Side-chain edits in a helical minibinder against a J domain-containing protein

The site on this J domain-containing protein from Bilateria posed a problem of mixed chemistry. Its largely helical surface set nonpolar and aromatic side chains among lysines, arginines and glutamates, so a binder had to cover greasy patches while accommodating charges of both signs.

Target sequence: MERAQRLSKASTRRDYFKILGLTRGANKKDVLKAYRKLAAEYHPDRFTSEAEKREAEKKFIDITAAKEVLTDQGTSKMANI

Starting binder sequence: MEKSVEERKEILRRKLAKAKEKYERLMEEYQRRARREEEEEEGDGGGDGDDDIIDLIDNLFDAIIRYAWRINRLQRKLERLES

In silico complex, binder last:
Amino acid sequence: MERAQRLSKASTRRDYFKILGLTRGANKKDVLKAYRKLAAEYHPDRFTSEAEKREAEKKFIDITAAKEVLTDQGTSKMANI
Amino acid sequence: MEKSVEERKEILRRKLAKAKEKYERLMEEYQRRARREEEEEEGDGGGDGDDDIIDLIDNLFDAIIRYAWRINRLQRKLERLES
Repeated sequence: MERAQRLSKASTRRDYFKILGLTRGANKKDVLKAYRKLAAEYHPDRFTSEAEKREAEKKFIDITAAKEVLTDQGTSKMANI
Repeated sequence: MEKSVEERKEILRRKLAKAKEKYERLMEEYQRRARREEEEEEGDGGGDGDDDIIDLIDNLFDAIIRYAWRINRLQRKLERLES
């Protein structure tokens, strides 16, 4: 099994809005604004312990995936980096 | 023959230095654009180039955060080799 176990696709999209703290139907500008705020909060410099950094990195990966899917930015290309 | 531990450390240090340089250049560009945007809003409130400016700043911000995490991963790899 590669990448984030493939689950129910409909459930996955609704989880993306929840990951960003948004309601379903939020527009692209709202998604980007929420992403920026969360990404800044999960910046590695805000954490001192390695355990906190690992948790923050997991959150960053989640919010980045949510932003890319909800804004339709061709996520497979960006995920390969 | 596989690379030695010291060779792998040197490669990681070079990658880390380059990633830190790129991060700082991205931060400088982001901050410069943020200051310029504030000055223009003050004067004219010009939202006419809105989509292009949003895309540029969003791309810079995304790159900044991705490089911050790249630096963190490289530092962690280096620490494992030094221990």

The 83-residue starting binder met the target mainly through its second helix. Each variant was made from, and compared with, the best design up to that point, called the parent sequence. Nothing was assayed, and all structures and effects on binding were model predictions.

The R73->G change was predicted to be neutral for binding. R73, in the binder's second helix, had formed a salt bridge with target E57, whereas glycine made no stable contact. The bridge apparently contributed little, and the parent sequence was kept.

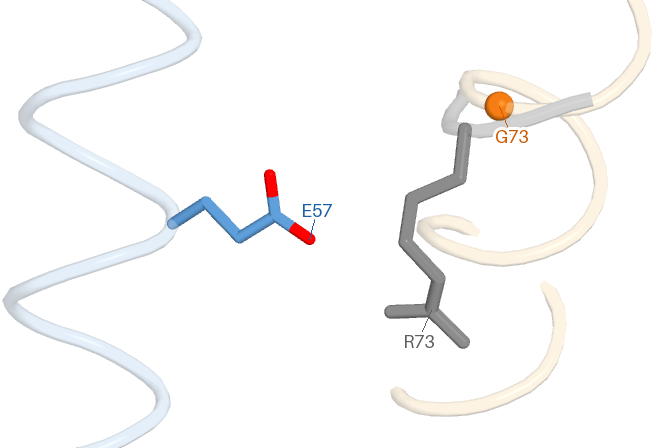
R73->G beside target E57, with the old side chain in gray, the new one in orange and target residues in blue. In every panel, a dashed line is a polar contact in that particular model; the discussion ignores those that don't recur across predictions.

With I57->L + W69->F, predicted affinity was raised. Position 57 of the second helix made no lasting contact with either side chain. Farther along, phenylalanine kept the tryptophan's contacts with target P44, A56, E57 and F60, but gave up target K53 and a hydrogen bond to the backbone of target Y42. Binder D55 and D58 also gained salt bridges to target K28 and K67, respectively. The smaller ring may have seated the helix better, although neither edit was tested alone. Both were carried forward.

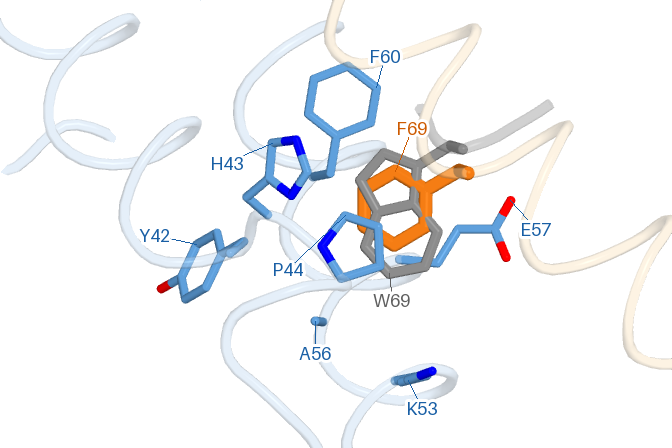
W69->F among target Y42, H43, P44, K53, A56, E57 and F60.

For A68->R + R73->Q, binding was expected to decrease sharply. The model could not place this variant on the target with confidence. Binder A68 had rested against target H43 and P44, and R73 had paired with target E57. Since that pair had already proved dispensable, crowding by arginine in an alanine-sized space was the likelier cause, though it was not isolated. Both edits were dropped.

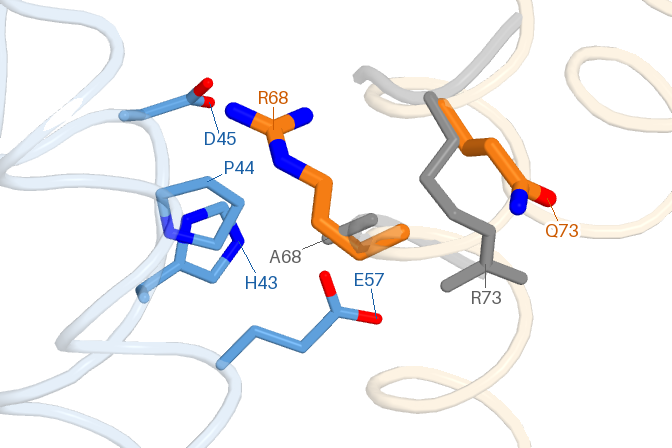
A68->R + R73->Q laid onto the parent sequence's pose, near target H43, P44, D45 and E57.

Per the model, D58->P probably lowered affinity. The binder's aspartate had lain against target L32 and formed a salt bridge with target K67, while proline only grazed target R36. Proline removed the charge and, lacking a backbone amide hydrogen, may also have disturbed the second helix. It was rejected.

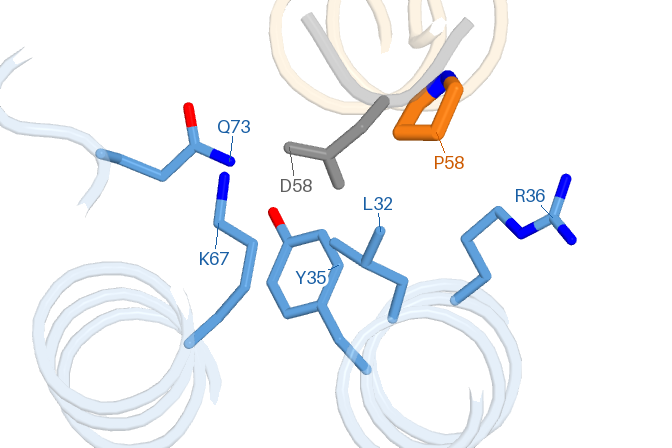
D58->P with target L32, Y35, R36, K67 and Q73.

The Y23->T + I65->M change was predicted to help binding. In the binder's first helix, threonine lost the tyrosine's hydrogen bond to target H43. In the second, methionine kept the isoleucine's contacts with target H43 and F60 and also reached target A39. A longer, flexible side chain plausibly fitted this patch better, but the two effects were not separated. This variant became the parent sequence.

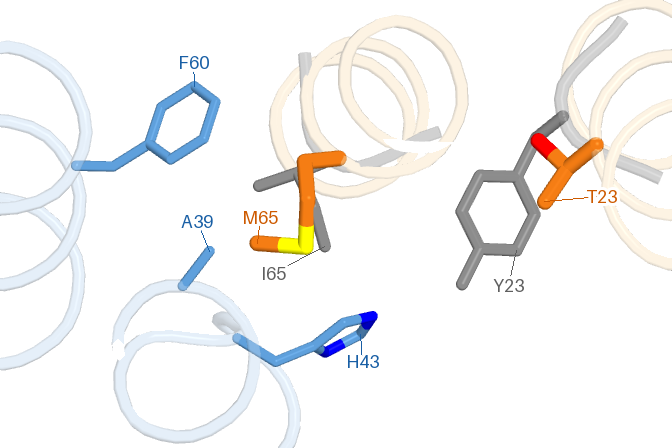
Y23->T + I65->M with target A39, H43 and F60.

With D58->E, computed affinity fell steeply. Glutamate still touched target L32 and formed the salt bridge with target K67, losing only the close packing against that lysine. This small difference did not explain so large a drop, but it suggested that charge alone was insufficient and that length mattered. Aspartate was retained.

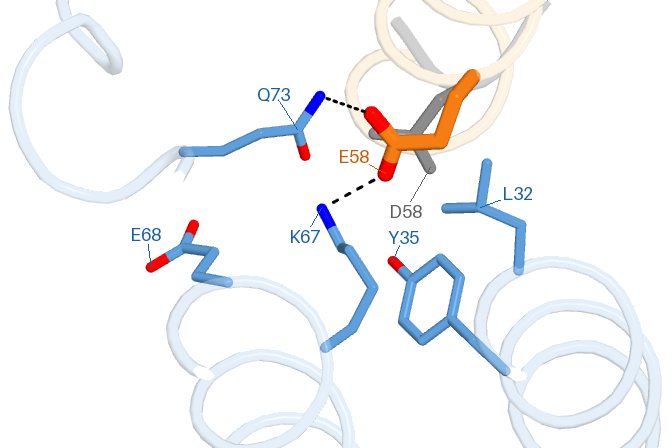
D58->E with target L32, Y35, K67, E68 and Q73.

Once F61->L was introduced, binding was expected to decrease greatly. Leucine, in the middle of the binding helix, touched target Y35, R36 and A39 just as phenylalanine had. Neighbouring binder D62, however, lost its hydrogen bond to target Y35 and moved away from target E68. A broad, flat ring may have been needed to hold this stretch in position, and the edit was discarded.

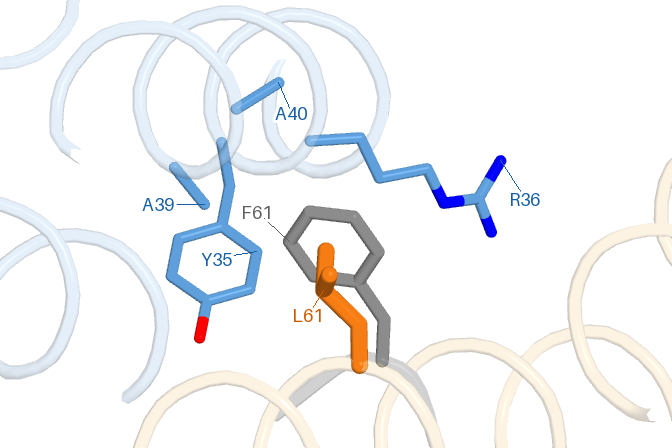
F61->L against target Y35, R36, A39 and A40.

According to the model, R66->Y + F69->W probably reduced affinity. Binder R66 had leaned on target F60, whereas tyrosine found no stable partner. The restored tryptophan added target K53 to the phenylalanine's contacts, without regaining its backbone hydrogen bond. The result was consistent with a preference for phenylalanine, but losing the arginine could equally have been responsible. Neither edit was kept.

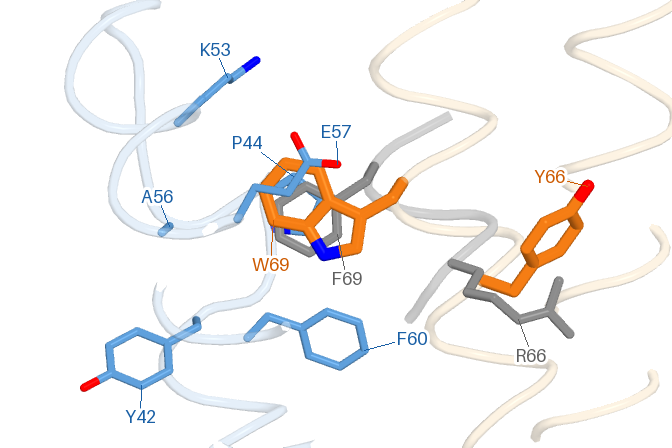
R66->Y + F69->W with target Y42, P44, K53, A56, E57 and F60.

The R73->E change was modelled as neutral for binding. It removed the salt bridge with target E57, and the glutamate made no persistent contact. That even charge reversal was tolerated suggested an exposed, undemanding position. The parent sequence stood.

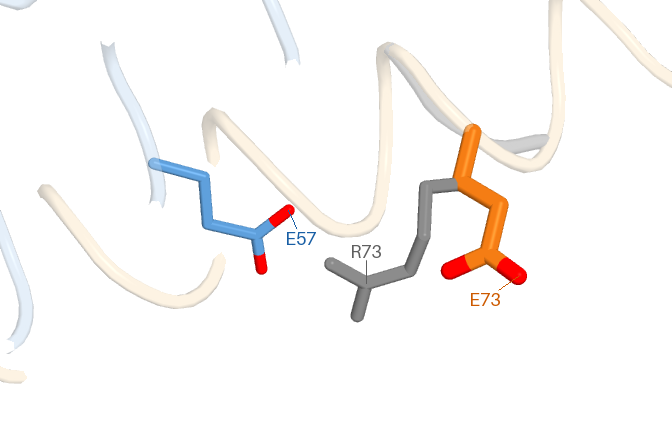
R73->E near target E57.

With E37->Y + I54->V, predicted affinity was neither raised nor lowered. Tyrosine in the binder's first helix gained a hydrogen bond to target K29, where glutamate had made no contact. Valine in the second helix touched the same lysine, as isoleucine had. A new bond to a flexible surface residue may have been worth little, and neither edit was adopted.

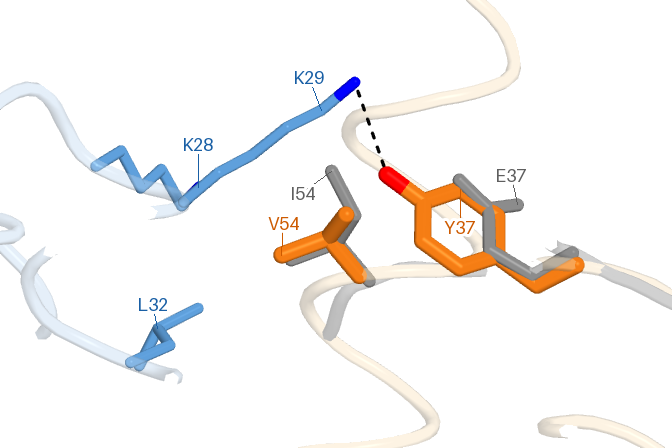
E37->Y + I54->V near target K28, K29 and L32.

For D58->I, binding was expected to decrease. Isoleucine preserved the nonpolar contacts with target L32 and K67 but could not form the salt bridge, and binder D62 shifted away from target E68. Taken with the glutamate result, this suggested that the position needed both a negative charge and a short side chain. The edit was set aside.

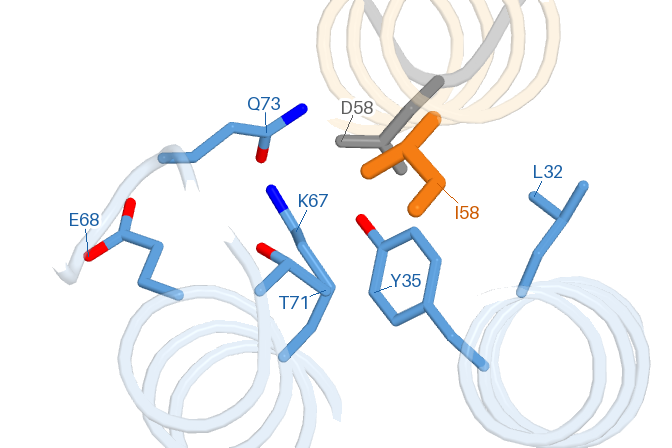
D58->I with target L32, Y35, K67, E68, T71 and Q73.

Per the model, D62->T probably boosted affinity. This second-helix aspartate had hydrogen-bonded to target Y35 while sitting close to the like charge of target E68. Threonine kept that bond and added one to target K67, and binder R66 gained a salt bridge with target E68. A neutral hydroxyl presumably relieved the repulsion while still satisfying its polar neighbours. The edit joined the parent sequence.

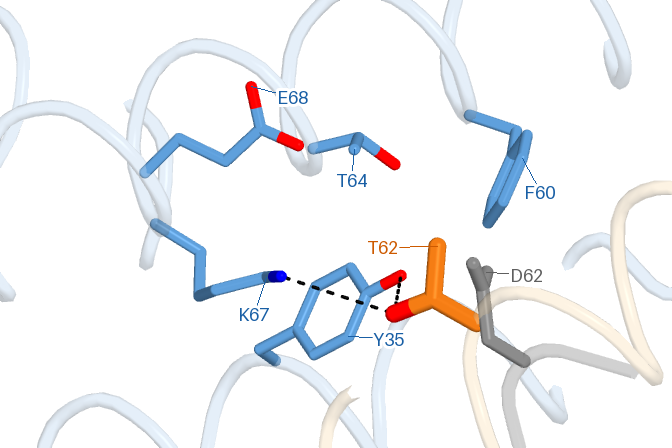
D62->T with target Y35, F60, T64, K67 and E68.

The I54->L + F61->Y change was predicted to leave binding about the same. Leucine settled against target K29, which isoleucine by then only brushed. Tyrosine kept the ring's contacts with target R36 and A39, lost target Y35, and hydrogen-bonded to the backbone of target R36. Its tolerance, unlike that of leucine at 61, supported a need for an aromatic ring there. The parent sequence was unchanged.

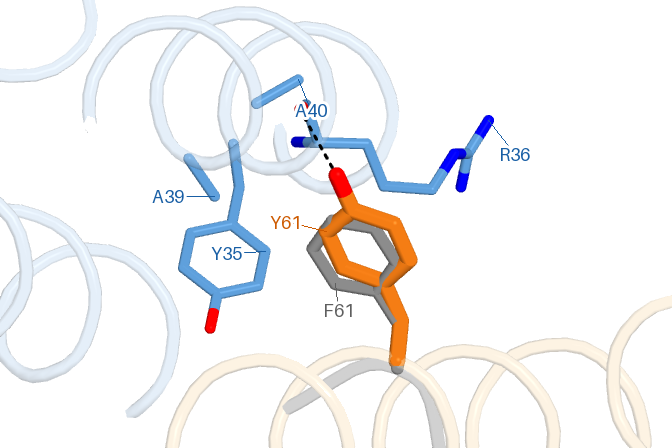
F61->Y against target Y35, R36, A39 and A40.

With Q31->R + D55->E, computed affinity was lowered. Position 31, in the binder's first helix, stayed clear of the target. Glutamate at 55 retained the salt bridge with target K28 and the hydrogen bond to target Q73, and lay closer against the latter. Binder Y30 and D58 even gained contacts with target R36 and Y35, respectively. The contacts thus did not account for the decline, and both edits were dropped.

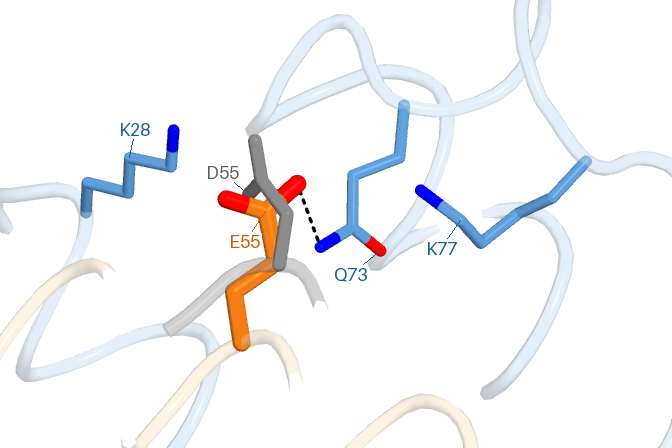
D55->E with target K28, Q73 and K77.

Once N59->Q + T62->W was introduced, binding was expected to weaken. Glutamine lost the asparagine's contact with target M78. Tryptophan reached target F60 but gave up the hydrogen bonds to target Y35 and K67. Binder M65 also left target A39, and binder R66 lost its bridge to target E68, despite new first-helix contacts with target K29 and R36. The bulky ring may have displaced the helix, although either edit could have contributed. The variant was rejected.

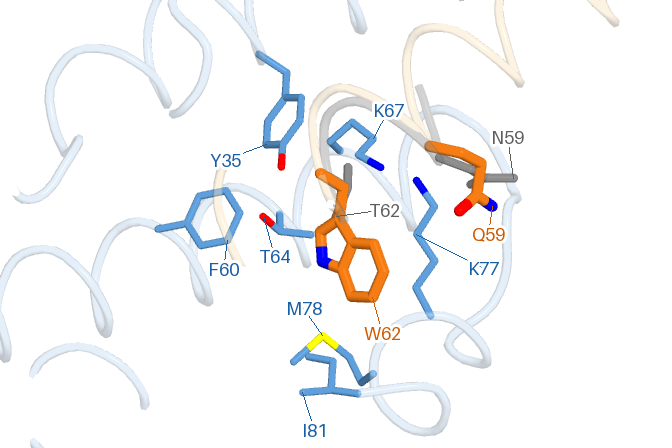
N59->Q + T62->W with target Y35, F60, T64, K67, K77, M78 and I81.

The model indicated that D55->S probably lowered affinity. Serine replaced the salt bridge to target K28 with a hydrogen bond and no longer reached target Q73. A carboxylate seemed better able to serve both partners, so aspartate stayed.

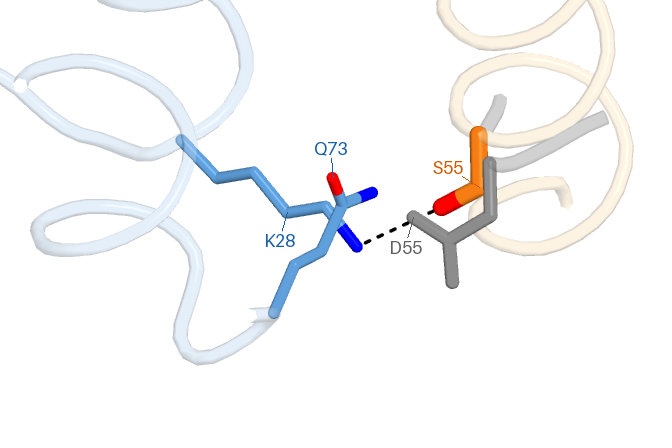
D55->S with target K28 and Q73.

The E38->R + D58->A change was predicted to hurt binding. Position 38, in the first helix, made no stable contact before or after. Alanine still touched target L32 but lost the salt bridge to target K67 and a hydrogen bond to target Q73. Binder D55, F61 and M65 also lost contacts, while the first helix gained some with target K33 and R36. The other results at 58 pointed to the missing aspartate as the likely cause. Neither edit was kept.

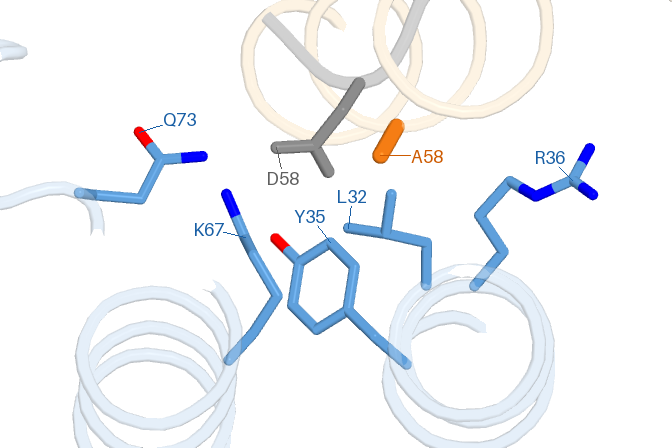
D58->A with target L32, Y35, R36, K67 and Q73.

With D51->E, predicted affinity stayed level. The longer side chain formed a salt bridge with target K28, which the aspartate had not reached. That lysine already paired with binder D55, so another partner may have added little. The edit was not adopted.

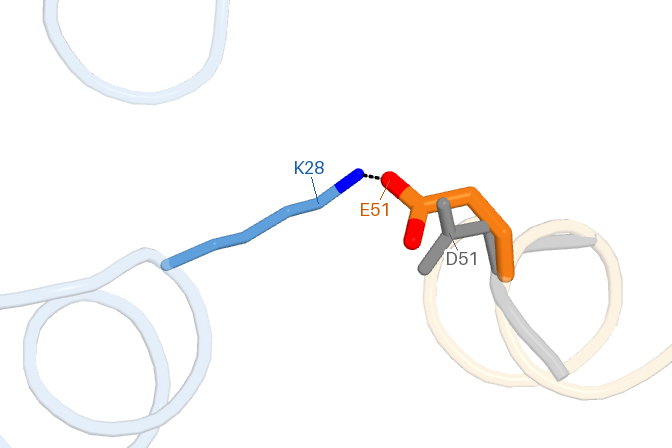
D51->E near target K28.

The best design overall carried Y23->T + I57->L + D62->T + I65->M + W69->F. Its predicted binding was far better than that of the starting binder, and its interface was modelled with confidence.

Final binder sequence: MEKSVEERKEILRRKLAKAKEKTERLMEEYQRRARREEEEEEGDGGGDGDDDIIDLLDNLFTAIMRYAFRINRLQRKLERLES

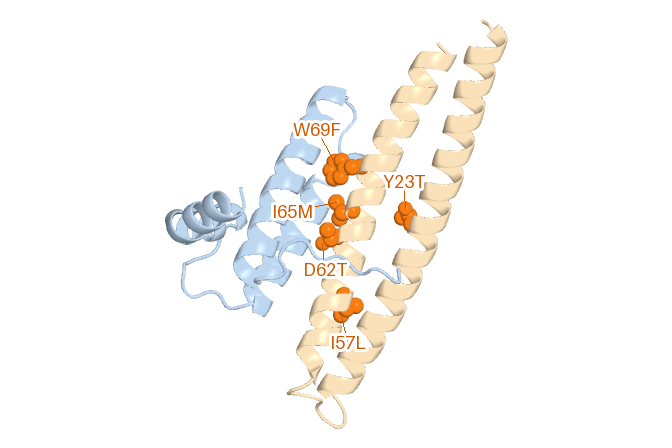
The final complex, with the target in pale blue, the binder in pale orange and side chains that differ from the start as orange spheres.

The predictions favored a helix with a nonpolar central face. This meant an aromatic ring at binder position 61 against target R36 and A39, and probably a small residue at 68 beside target H43 and P44. Methionine at 65 and phenylalanine at 69 covered the patch around target F60, although each arrived with another edit. Toward the start of the helix, the predictions favored aspartate at 55 for target K28 and Q73, aspartate at 58 for target K67, and a small neutral hydroxyl at 62 for target Y35 and K67. They weighed against every replacement tried at 58, even glutamate, against leucine at 61 or serine at 55, and against a negative charge at 62 near target E68. Less certainly, they disfavored bulk at 62 or 68. Peripheral salt bridges, whether removed at 73 or added at 51, made little predicted difference.